# How can a nanobody hold a charged, helical face?

The target is a DUF4398 domain-containing protein from Thiohalomonas denitrificans. The site in question lies mostly on helices, and it poses a mixed chemical problem. Glutamates E37, E41, E42 and E60 make it acidic, R47, R67 and R91 add positive charge, and L40, L63 and A45 offer small greasy patches between them. A binder has to satisfy the charges and still find something to pack against.

The binder is a nanobody, whose three loops, CDR1, CDR2 and CDR3, do most of the touching. Its residues are numbered straight along the chain. Every structure here is computed, and every effect is a structure prediction model's own judgement of the interface, not a measurement.

Target sequence: MVSLSRMTGALALLALAGGCTGPQFTEPPTVSLSDAEQALEEAHATRAAEFAALEVQMAEDKLKQARSIAASEEPSNRSRHLAEQAEIDARLAIMKAETERLQQIKRQLEENIELLREELDS

Starting binder sequence: EVQLAESGGGLVEPGGSLRLSCAASGRIDKGIALGWGRQAPGKQRELVATITFYGTIKYVDSVKGRFTISRDNAKNTVYLQMNSLKPEDTAVYYCNAWQYLGGSWQLFSWGQGTQVTVSS

Backbone model:
């Protein structure tokens, strides 16, 4: 006579964060102002303005206006829409700058390949 | 790379106040959040407060209402006004710097620290 024993173990997977990771900001962006700030902060961290200065400036201006409206106790729909637009402009800036950097790498690689071909033909 | 230099630590009686300053230098841009952490004797380092370039502030619960973080963007300096100090606030206070990459804030720099001692 054999009885089936059910063993259900919860395997707790501990994700080891690196020793340099501090606590995350625990306030996820439920407010469009926070989303726009984070996108702009990433645009600056990636130096997006080197290739997409207009888009970074547009995002900055829209974020500034959205924060001003929110502080004035005006209806938040205009503030929310401006903040959403700022986020879009900042993300566009990041993508545009990354594309331009990749194109620069590609051009440098093509130049290096051409120099190697010239050496081999000589 | 960012260099952080703290000042303003000292000895103070319970209920007293201190103002910490941290001068940030190097490549400081609008993507850098500045903040404070502390390490009490025998404890792990903990975060205390952060402030973004755009003025978004967060505090750990134990200091809310007593500590105020502020930032002077023209001077790249962050301040921590500490009021109603308690003996448990005794720690080395460290300035820190953060950048937002890959969907999260990433700490990338600490200062050398300044000692705050609260004792009767």
């Amino acid at each position: 006579m054999v009885s089936l024993s059910r063993m259900t173990g919860a395997l707790a997977l501990l994700a080891l964060a690196g020793g340099c990771t501090g606590p995350q900001f625990t306030e996820p962006p439920t407010v469009s102002l926070s989303d726009a700030e984070q996108a702009l902060e990433e645009a600056h961290a990636t130096r997006a303005a080197e290739f997409a200065a207009l888009e970074v400036q547009m995002a900055e201006d829209k974020l500034k206006q959205a924060r001003s409206i929110a502080a004035s106790e005006e209806p938040s729909n205009r503030s929310r829409h401006l903040a959403e637009q700022a986020e879009i402009d900042a993300r566009l800036a990041i993508m545009k700058a990354e594309t331009e950097r990749l194109q620069q790498i590609k051009r440098q690689l093509e130049e290096n390949i051409e120099l190697l071909r010239e050496e081999l033909d000589s | 790379e960012v260099q952080l230099a703290e000042s303003g630590g000292g000895l103070v009686e319970p209920g007293g106040s201190l103002r910490l300053s941290c001068a940030a230098s190097g490549r400081i841009d609008k993507g850098i959040a500045l903040g404070w952490g502390r390490q009490a004797p025998g404890k792990q380092r903990e975060l205390v407060a952060t402030i973004t370039f755009y003025g978004t502030i967060k505090y750990v619960d134990s200091v809310k209402g007593r500590f105020t973080i502020s930032r002077d963007n023209a001077k790249n300096t962050v301040y921590l006004q500490m009021n109603s100090l308690k003996p448990e606030d005794t720690a080395v206070y460290y300035c820190n710097a953060w950048q937002y990459l890959g969907g999260s804030w990433q700490l990338f720099s600490w200062g050398q620290g300044t000692q705050v001692t609260v004792s009767s």

## Y54F/K58S/Y100D/L107W

Following Y54F/K58S in CDR2 and Y100D/L107W in CDR3, how does the binder compare with the starting design? It is predicted to bind worse, so the start remains the working design. There, Y54 packs among target E37, L40, E41, E60 and L63 and hydrogen-bonds to H44 and E60, while Y100 packs on Q38 and E41. The model no longer settles on a placement for the edited binder, so its new contacts cannot be read. One plausible factor is charge: D100 would sit near the target's acidic E41.

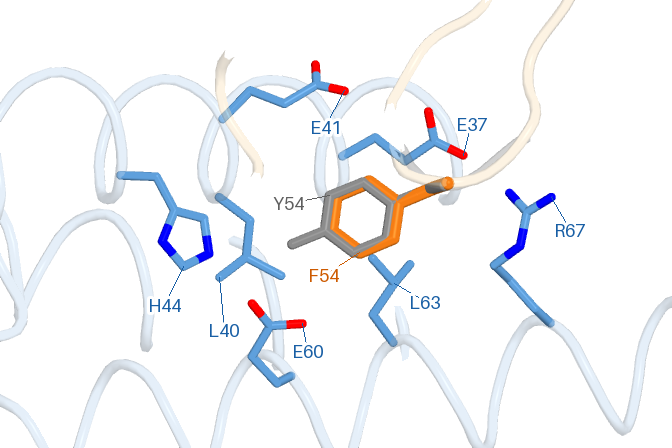
Close-up of Y54F, with the old side chain in gray, the new one in orange and target residues E37, L40, E41, H44, E60, L63 and R67 in blue, the variant being laid onto the earlier pose. Throughout, dashed lines are the polar contacts of just the one model drawn; the text goes by what most predictions agree on, which may be fewer bonds.

## R27Q/G31N/Y54G/W105L

Is binding enhanced by R27Q/G31N in CDR1, Y54G in CDR2 and W105L in CDR3? No, it is predicted to be diminished, and the edits are dropped. In the working design R27 lies against target R47, like charge beside like, G31 only grazes E41 and H44, and W105 packs on E41. The edited complex has no dependable placement. Two aromatic side chains disappear at once, which probably costs packing, though the round cannot say which edit matters.

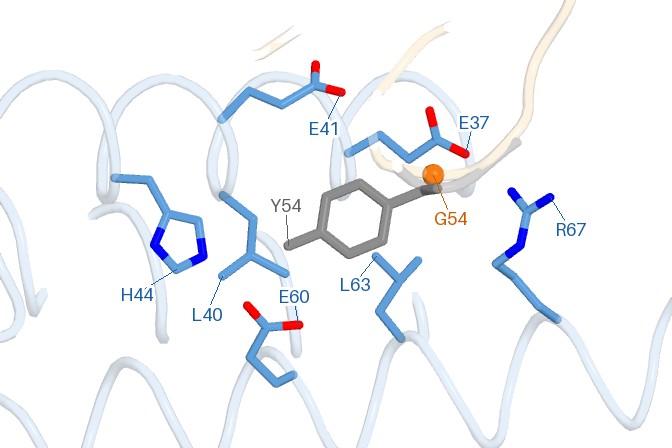
Close-up of Y54G laid onto the earlier pose, with target residues E37, L40, E41, H44, E60, L63 and R67.

## F53G/K58G

If F53G/K58G were made in CDR2, would you call the result a stronger or weaker binder? Weaker, by prediction, and the working design stands. Both residues have only slight contact beforehand, F53 with target E41 and K58 with E27. The model cannot place the double glycine version reliably. Glycine offers neither bulk nor charge, so even these light touches may be missed.

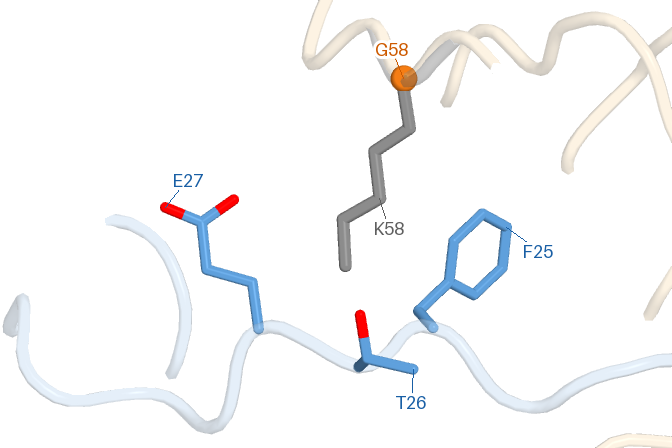
Close-up of K58G laid onto the earlier pose, with target residues F25, T26 and E27.

## D29Y/K30R/T56Y/K58W

How does D29Y/K30R in CDR1 with T56Y/K58W in CDR2 look for binding? Poor: binding is predicted to deteriorate, and nothing is kept. Before the edits, D29 brushes H44, K30 packs on H44 and forms a salt bridge with E60, T56 hydrogen-bonds to E37, and K58 lightly meets E27. Afterwards the pose is too uncertain to interpret. K30R preserves the positive charge, so the three bulky aromatic newcomers are likelier suspects, perhaps through crowding.

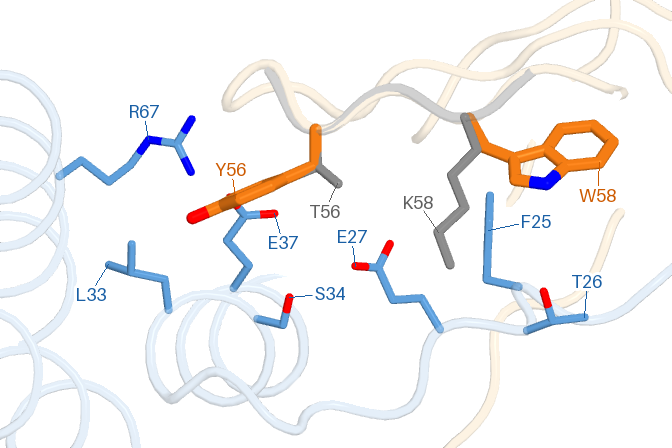
Close-up of T56Y and K58W laid onto the earlier pose, with target residues F25, T26, E27, L33, S34, E37 and R67.

## D29L/K30R/G31S/Y54I

Following D29L/K30R/G31S in CDR1 and Y54I in CDR2, how does the binder compare with the working design? It is expected to bind worse, and the working design is unchanged. Y54 again has the most to lose, with its broad packing and its hydrogen bonds to target H44 and E60. No trustworthy arrangement emerges for the variant. Isoleucine's side chain cannot hydrogen-bond, which may contribute, but four edits share the blame.

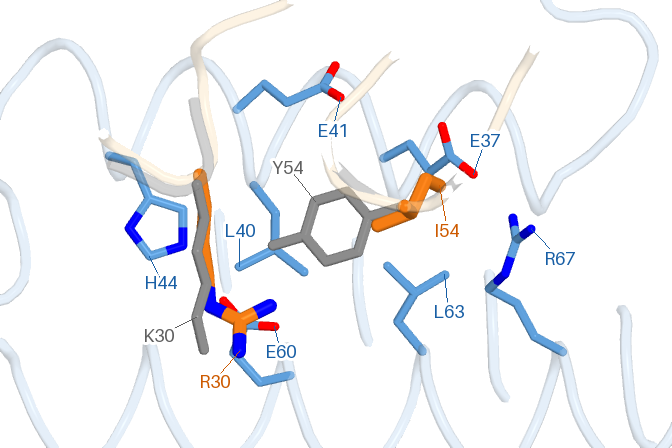
Close-up of Y54I and K30R laid onto the earlier pose, with target residues E37, L40, E41, H44, E60, L63 and R67.

## G55T/L101I

Is binding enhanced by G55T in CDR2 and L101I in CDR3? No, the prediction is that it is diminished, so both are set aside. G55 just reaches target R67, and L101 packs on A45. The model loses confidence in where the edited binder sits. Leucine and isoleucine are alike in size and greasiness, so the known contacts give no clear reason for the drop.

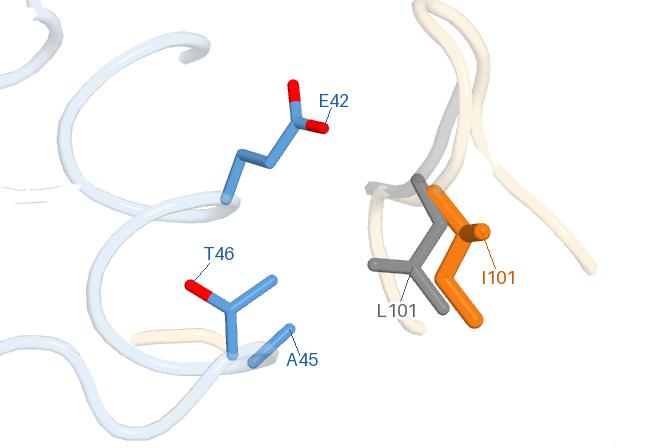
Close-up of L101I laid onto the earlier pose, with target residues E42, A45 and T46.

## R27S/G102I

If R27S in CDR1 and G102I in CDR3 were made, would the binder be stronger or weaker? Weaker, according to the model, and neither edit is carried forward. R27 faces target R47, so replacing it with serine removes a clash of like charges; G102 hardly meets E42. Yet the variant has no clear binding pose. Any relief from repulsion is evidently not enough in this pairing, and the contacts do not show why.

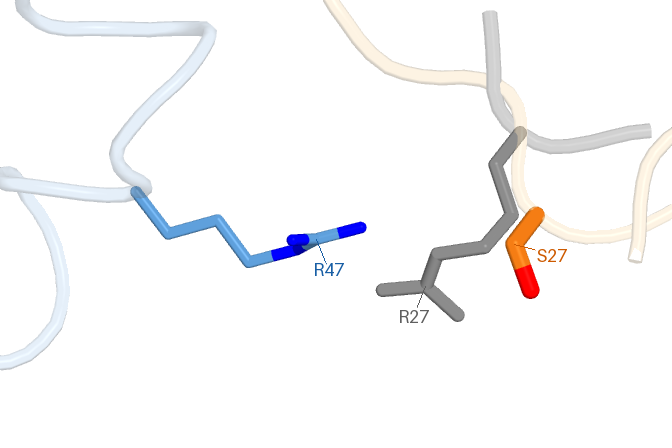
Close-up of R27S, with target residue R47.

## G31N/K58I/S104T/L107H

How does G31N in CDR1, K58I in CDR2 and S104T/L107H in CDR3 look for binding? Poor, with predicted binding deteriorating, and the working design holds. G31 and K58 have only glancing contact with the target, and S104 and L107 have none that lasts. The edited complex remains unresolved. Isoleucine gives up lysine's positive charge near target E27, a possible but unproven cause.

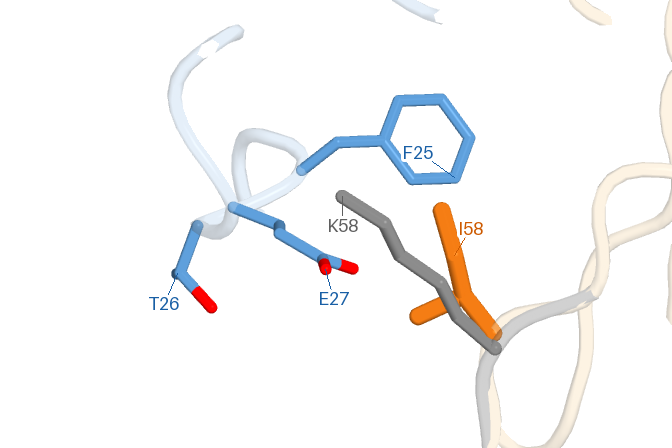
Close-up of K58I laid onto the earlier pose, with target residues F25, T26 and E27.

## D29N/Y100M

Following D29N in CDR1 and Y100M in CDR3, how does the binder compare with the working design? It is predicted to bind far better, and both edits are carried forward. The pose shifts. Where D29 merely brushes target H44, N29 packs on it and its side chain hydrogen-bonds to the H44 backbone. M100 gives up Y100's hydrogen bond to Q38 but packs on Q38, E41 and now E42. Removing a negative charge from an acidic neighborhood may help, though the two edits cannot be credited separately.

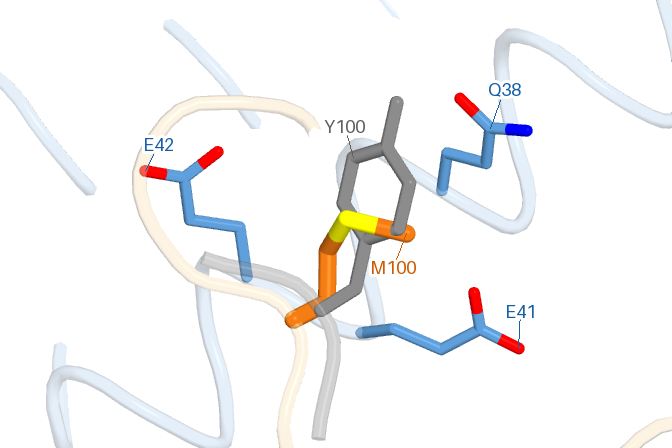
Close-up of Y100M, with target residues Q38, E41 and E42.

## G31S/Y54I/T56Y/M100H

Is binding enhanced by G31S in CDR1, Y54I/T56Y in CDR2 and M100H in CDR3? No, it is predicted to be much diminished, and the working design keeps its N29 and M100. In the shifted pose Y54 packs on target E37, E41, L63 and R67, M100 packs on Q38, E41 and E42, and G31 and T56 make only light contact. The variant cannot be placed with confidence. Losing the aromatic ring at 54 may hurt, but it is one change among four.

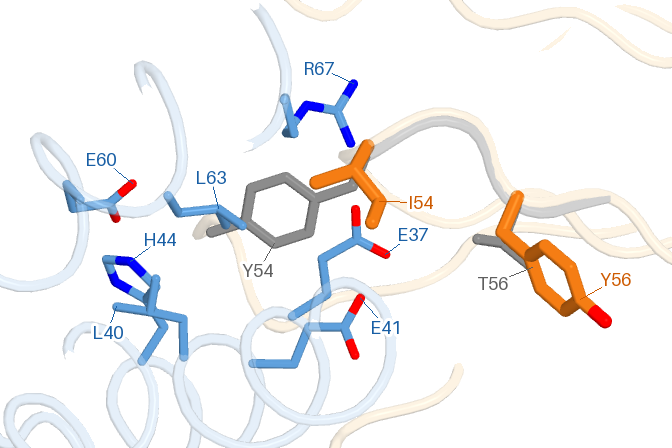
Close-up of Y54I and T56Y laid onto the earlier pose, with target residues E37, L40, E41, H44, E60, L63 and R67.

## N29Y/Y54H

If N29Y in CDR1 and Y54H in CDR2 were made, would you call the result stronger or weaker? Much weaker, by prediction, and both are rejected. N29 holds target H44 through packing and a hydrogen bond, while Y54 spans E37, E41, L63 and R67. With both replaced, the model finds no firm placement. Histidine is smaller than tyrosine and may cover less of that surface, but the round does not separate the two edits.

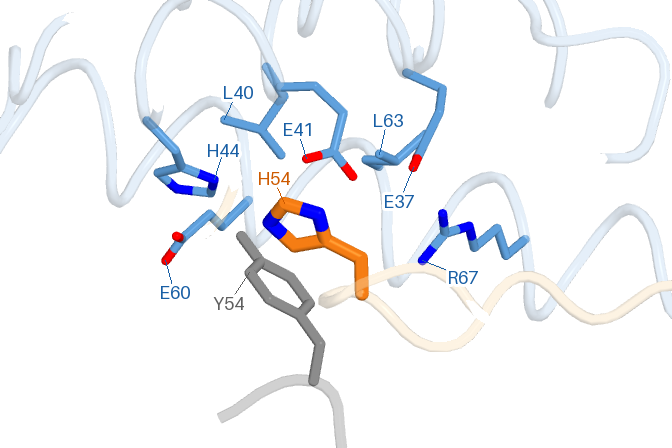
Close-up of Y54H, with target residues E37, L40, E41, H44, E60, L63 and R67.

## Q99I

How does Q99I, a single edit in CDR3, look for binding? Promising: binding is predicted to improve, and I99 joins the working design. Q99 scarcely meets target A45, whereas I99 packs on it as the pose shifts again. The likely reason is that a greasy side chain suits alanine better than a polar one does. Because this edit stands alone, the predicted gain belongs to it.

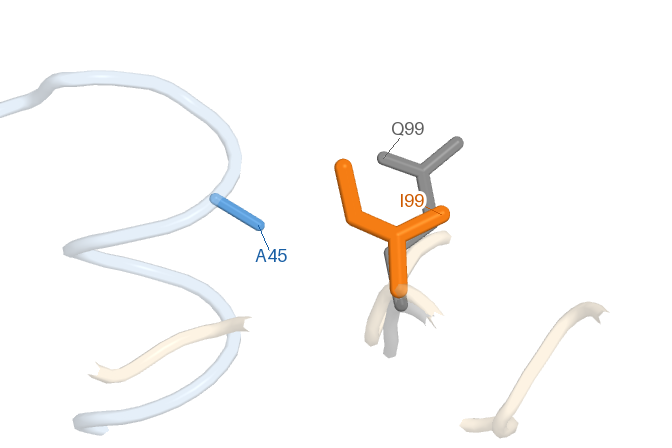
Close-up of Q99I, the old binder laid onto the new pose, with target residue A45.

## Y54K/S104M

Following Y54K in CDR2 and S104M in CDR3, how does the binder compare with the working design? It is predicted to bind far worse, and it goes no further. Y54 now packs on target E37, L40, E41, L63 and R67 and hydrogen-bonds to E60; S104 has no steady contact. The edited pose is unreliable. Lysine's charge ought to suit the glutamates, so the missing aromatic ring is a likelier explanation than charge.

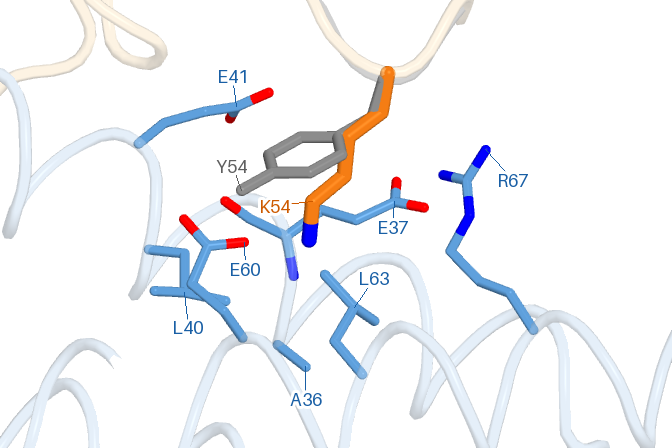
Close-up of Y54K laid onto the earlier pose, with target residues A36, E37, L40, E41, E60, L63 and R67.

## T50V/Y54M/S104K/L107G

Is binding enhanced by T50V/Y54M in CDR2 and S104K/L107G in CDR3? No, it is expected to be greatly diminished, and the working design stays put. Only Y54 among these four has steady contact with the target beforehand. The model offers no clear pose for the result. Methionine is greasy but cannot replace tyrosine's hydrogen bond to E60, a reasonable suspicion that this mixed round cannot confirm.

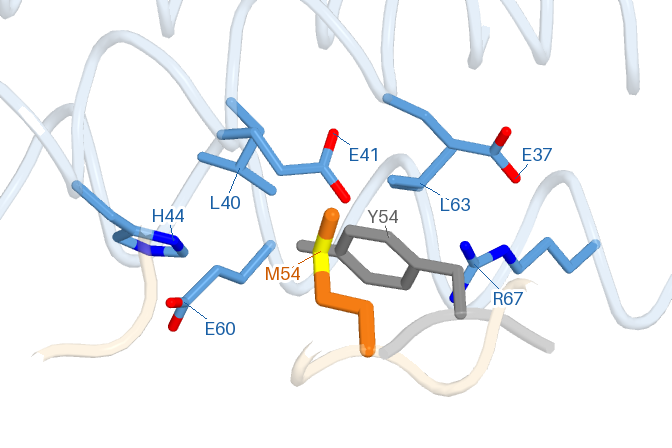
Close-up of Y54M, with target residues E37, L40, E41, H44, E60, L63 and R67.

## R27E/Y59W/G102K/G103Q

If R27E in CDR1, Y59W in CDR2 and G102K/G103Q in CDR3 were made, would the binder be stronger or weaker? Stronger, by prediction, and all four edits are adopted. R27 sits beside target R47 with matching charge; E27 forms a salt bridge with it instead. K102 retains the backbone hydrogen bond to E42. Q103 keeps its backbone bond to E42, loses the one to Q38, and packs on R91. Position 59 has no steady contact either way. The charge reversal at 27 is an attractive explanation, but not an isolated one.

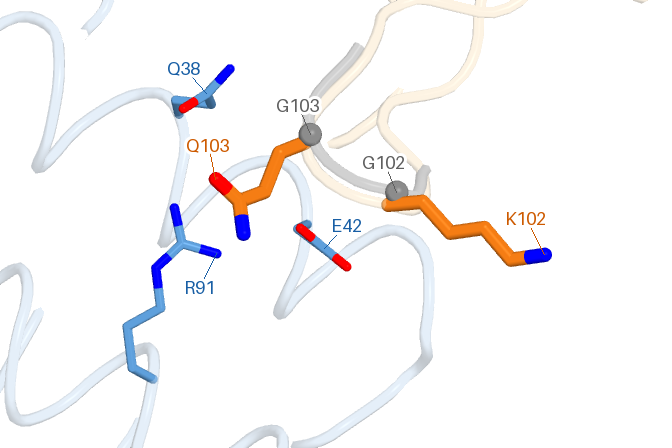
Close-up of G103Q and G102K, with target residues Q38, E42 and R91.

## K30W/K58H

How does K30W in CDR1 with K58H in CDR2 look for binding? Poor: predicted binding deteriorates sharply, and the lysines stay. K30 packs on target H44 and pairs with E60, while K58 no longer has steady contact. The variant's position is left undecided. Tryptophan carries no charge to answer E60, which probably matters, although K58H changes at the same time.

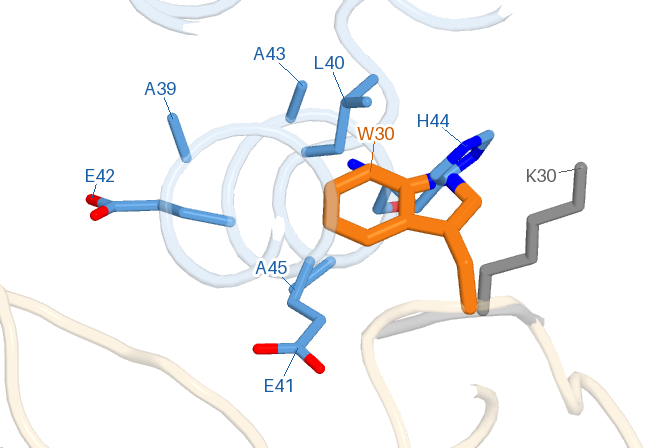
Close-up of K30W laid onto the earlier pose, with target residues A39, L40, E41, E42, A43, H44 and A45.

## L101W

Following L101W, a lone edit in CDR3, how does the binder compare with the working design? It is predicted to bind worse, so L101 is retained. Leucine lightly meets target E42, A45 and T46; tryptophan packs on T46 but loses the other two. The larger side chain seems to trade a spread of small touches for one firmer contact, and here that exchange does not pay.

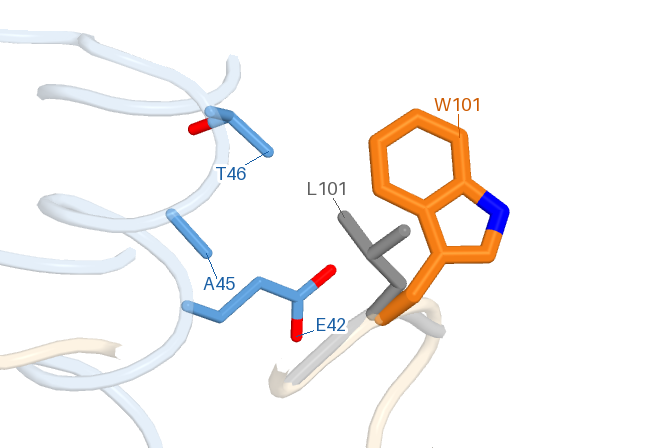
Close-up of L101W, with target residues E42, A45 and T46.

## Which design comes out on top?

The best is the working design left standing: the start plus R27E, D29N, Y59W, Q99I, Y100M, G102K and G103Q. It is predicted to bind far better than the start, with a confidently modelled interface.

Final binder sequence: EVQLAESGGGLVEPGGSLRLSCAASGEINKGIALGWGRQAPGKQRELVATITFYGTIKWVDSVKGRFTISRDNAKNTVYLQMNSLKPEDTAVYYCNAWIMLKQSWQLFSWGQGTQVTVSS

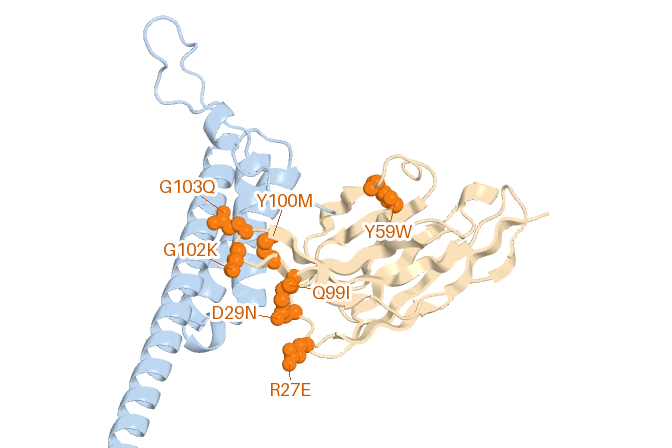
The whole final complex, with the target in pale blue, the binder in pale orange and the side chains that differ from the start as orange spheres.

## What does this target want from a binder?

The predictions favor an aromatic, hydrogen-bonding tyrosine at 54, reaching across E37, L40, E41, L63 and R67 to E60. Phenylalanine, glycine, isoleucine, histidine, lysine and methionine all appear there in losing rounds, though always with other edits. They also favor lysine at 30, facing E60 and H44; arginine and tryptophan fare worse, again in company.

Nearby, a small polar asparagine at 29 suits H44, and an acid at 27 suits R47, where arginine, glutamine and serine belong to weaker designs. In CDR3, a greasy side chain at 99 is the clearest lesson, since Q99I is tested alone. Methionine at 100 goes with a large gain, shared with D29N, while aspartate and histidine there go with losses. Leucine at 101 is better left alone: tryptophan loses by itself, and isoleucine loses alongside G55T. At 102 and 103, backbone hydrogen bonds to E42 deserve protection, and lysine and glutamine are compatible with them.

What to avoid, then, is positive charge against R47, loss of the tyrosine at 54, and oversized side chains at 101. K58 calls for caution too: every round that replaces it loses, yet its contacts are too slight to explain why.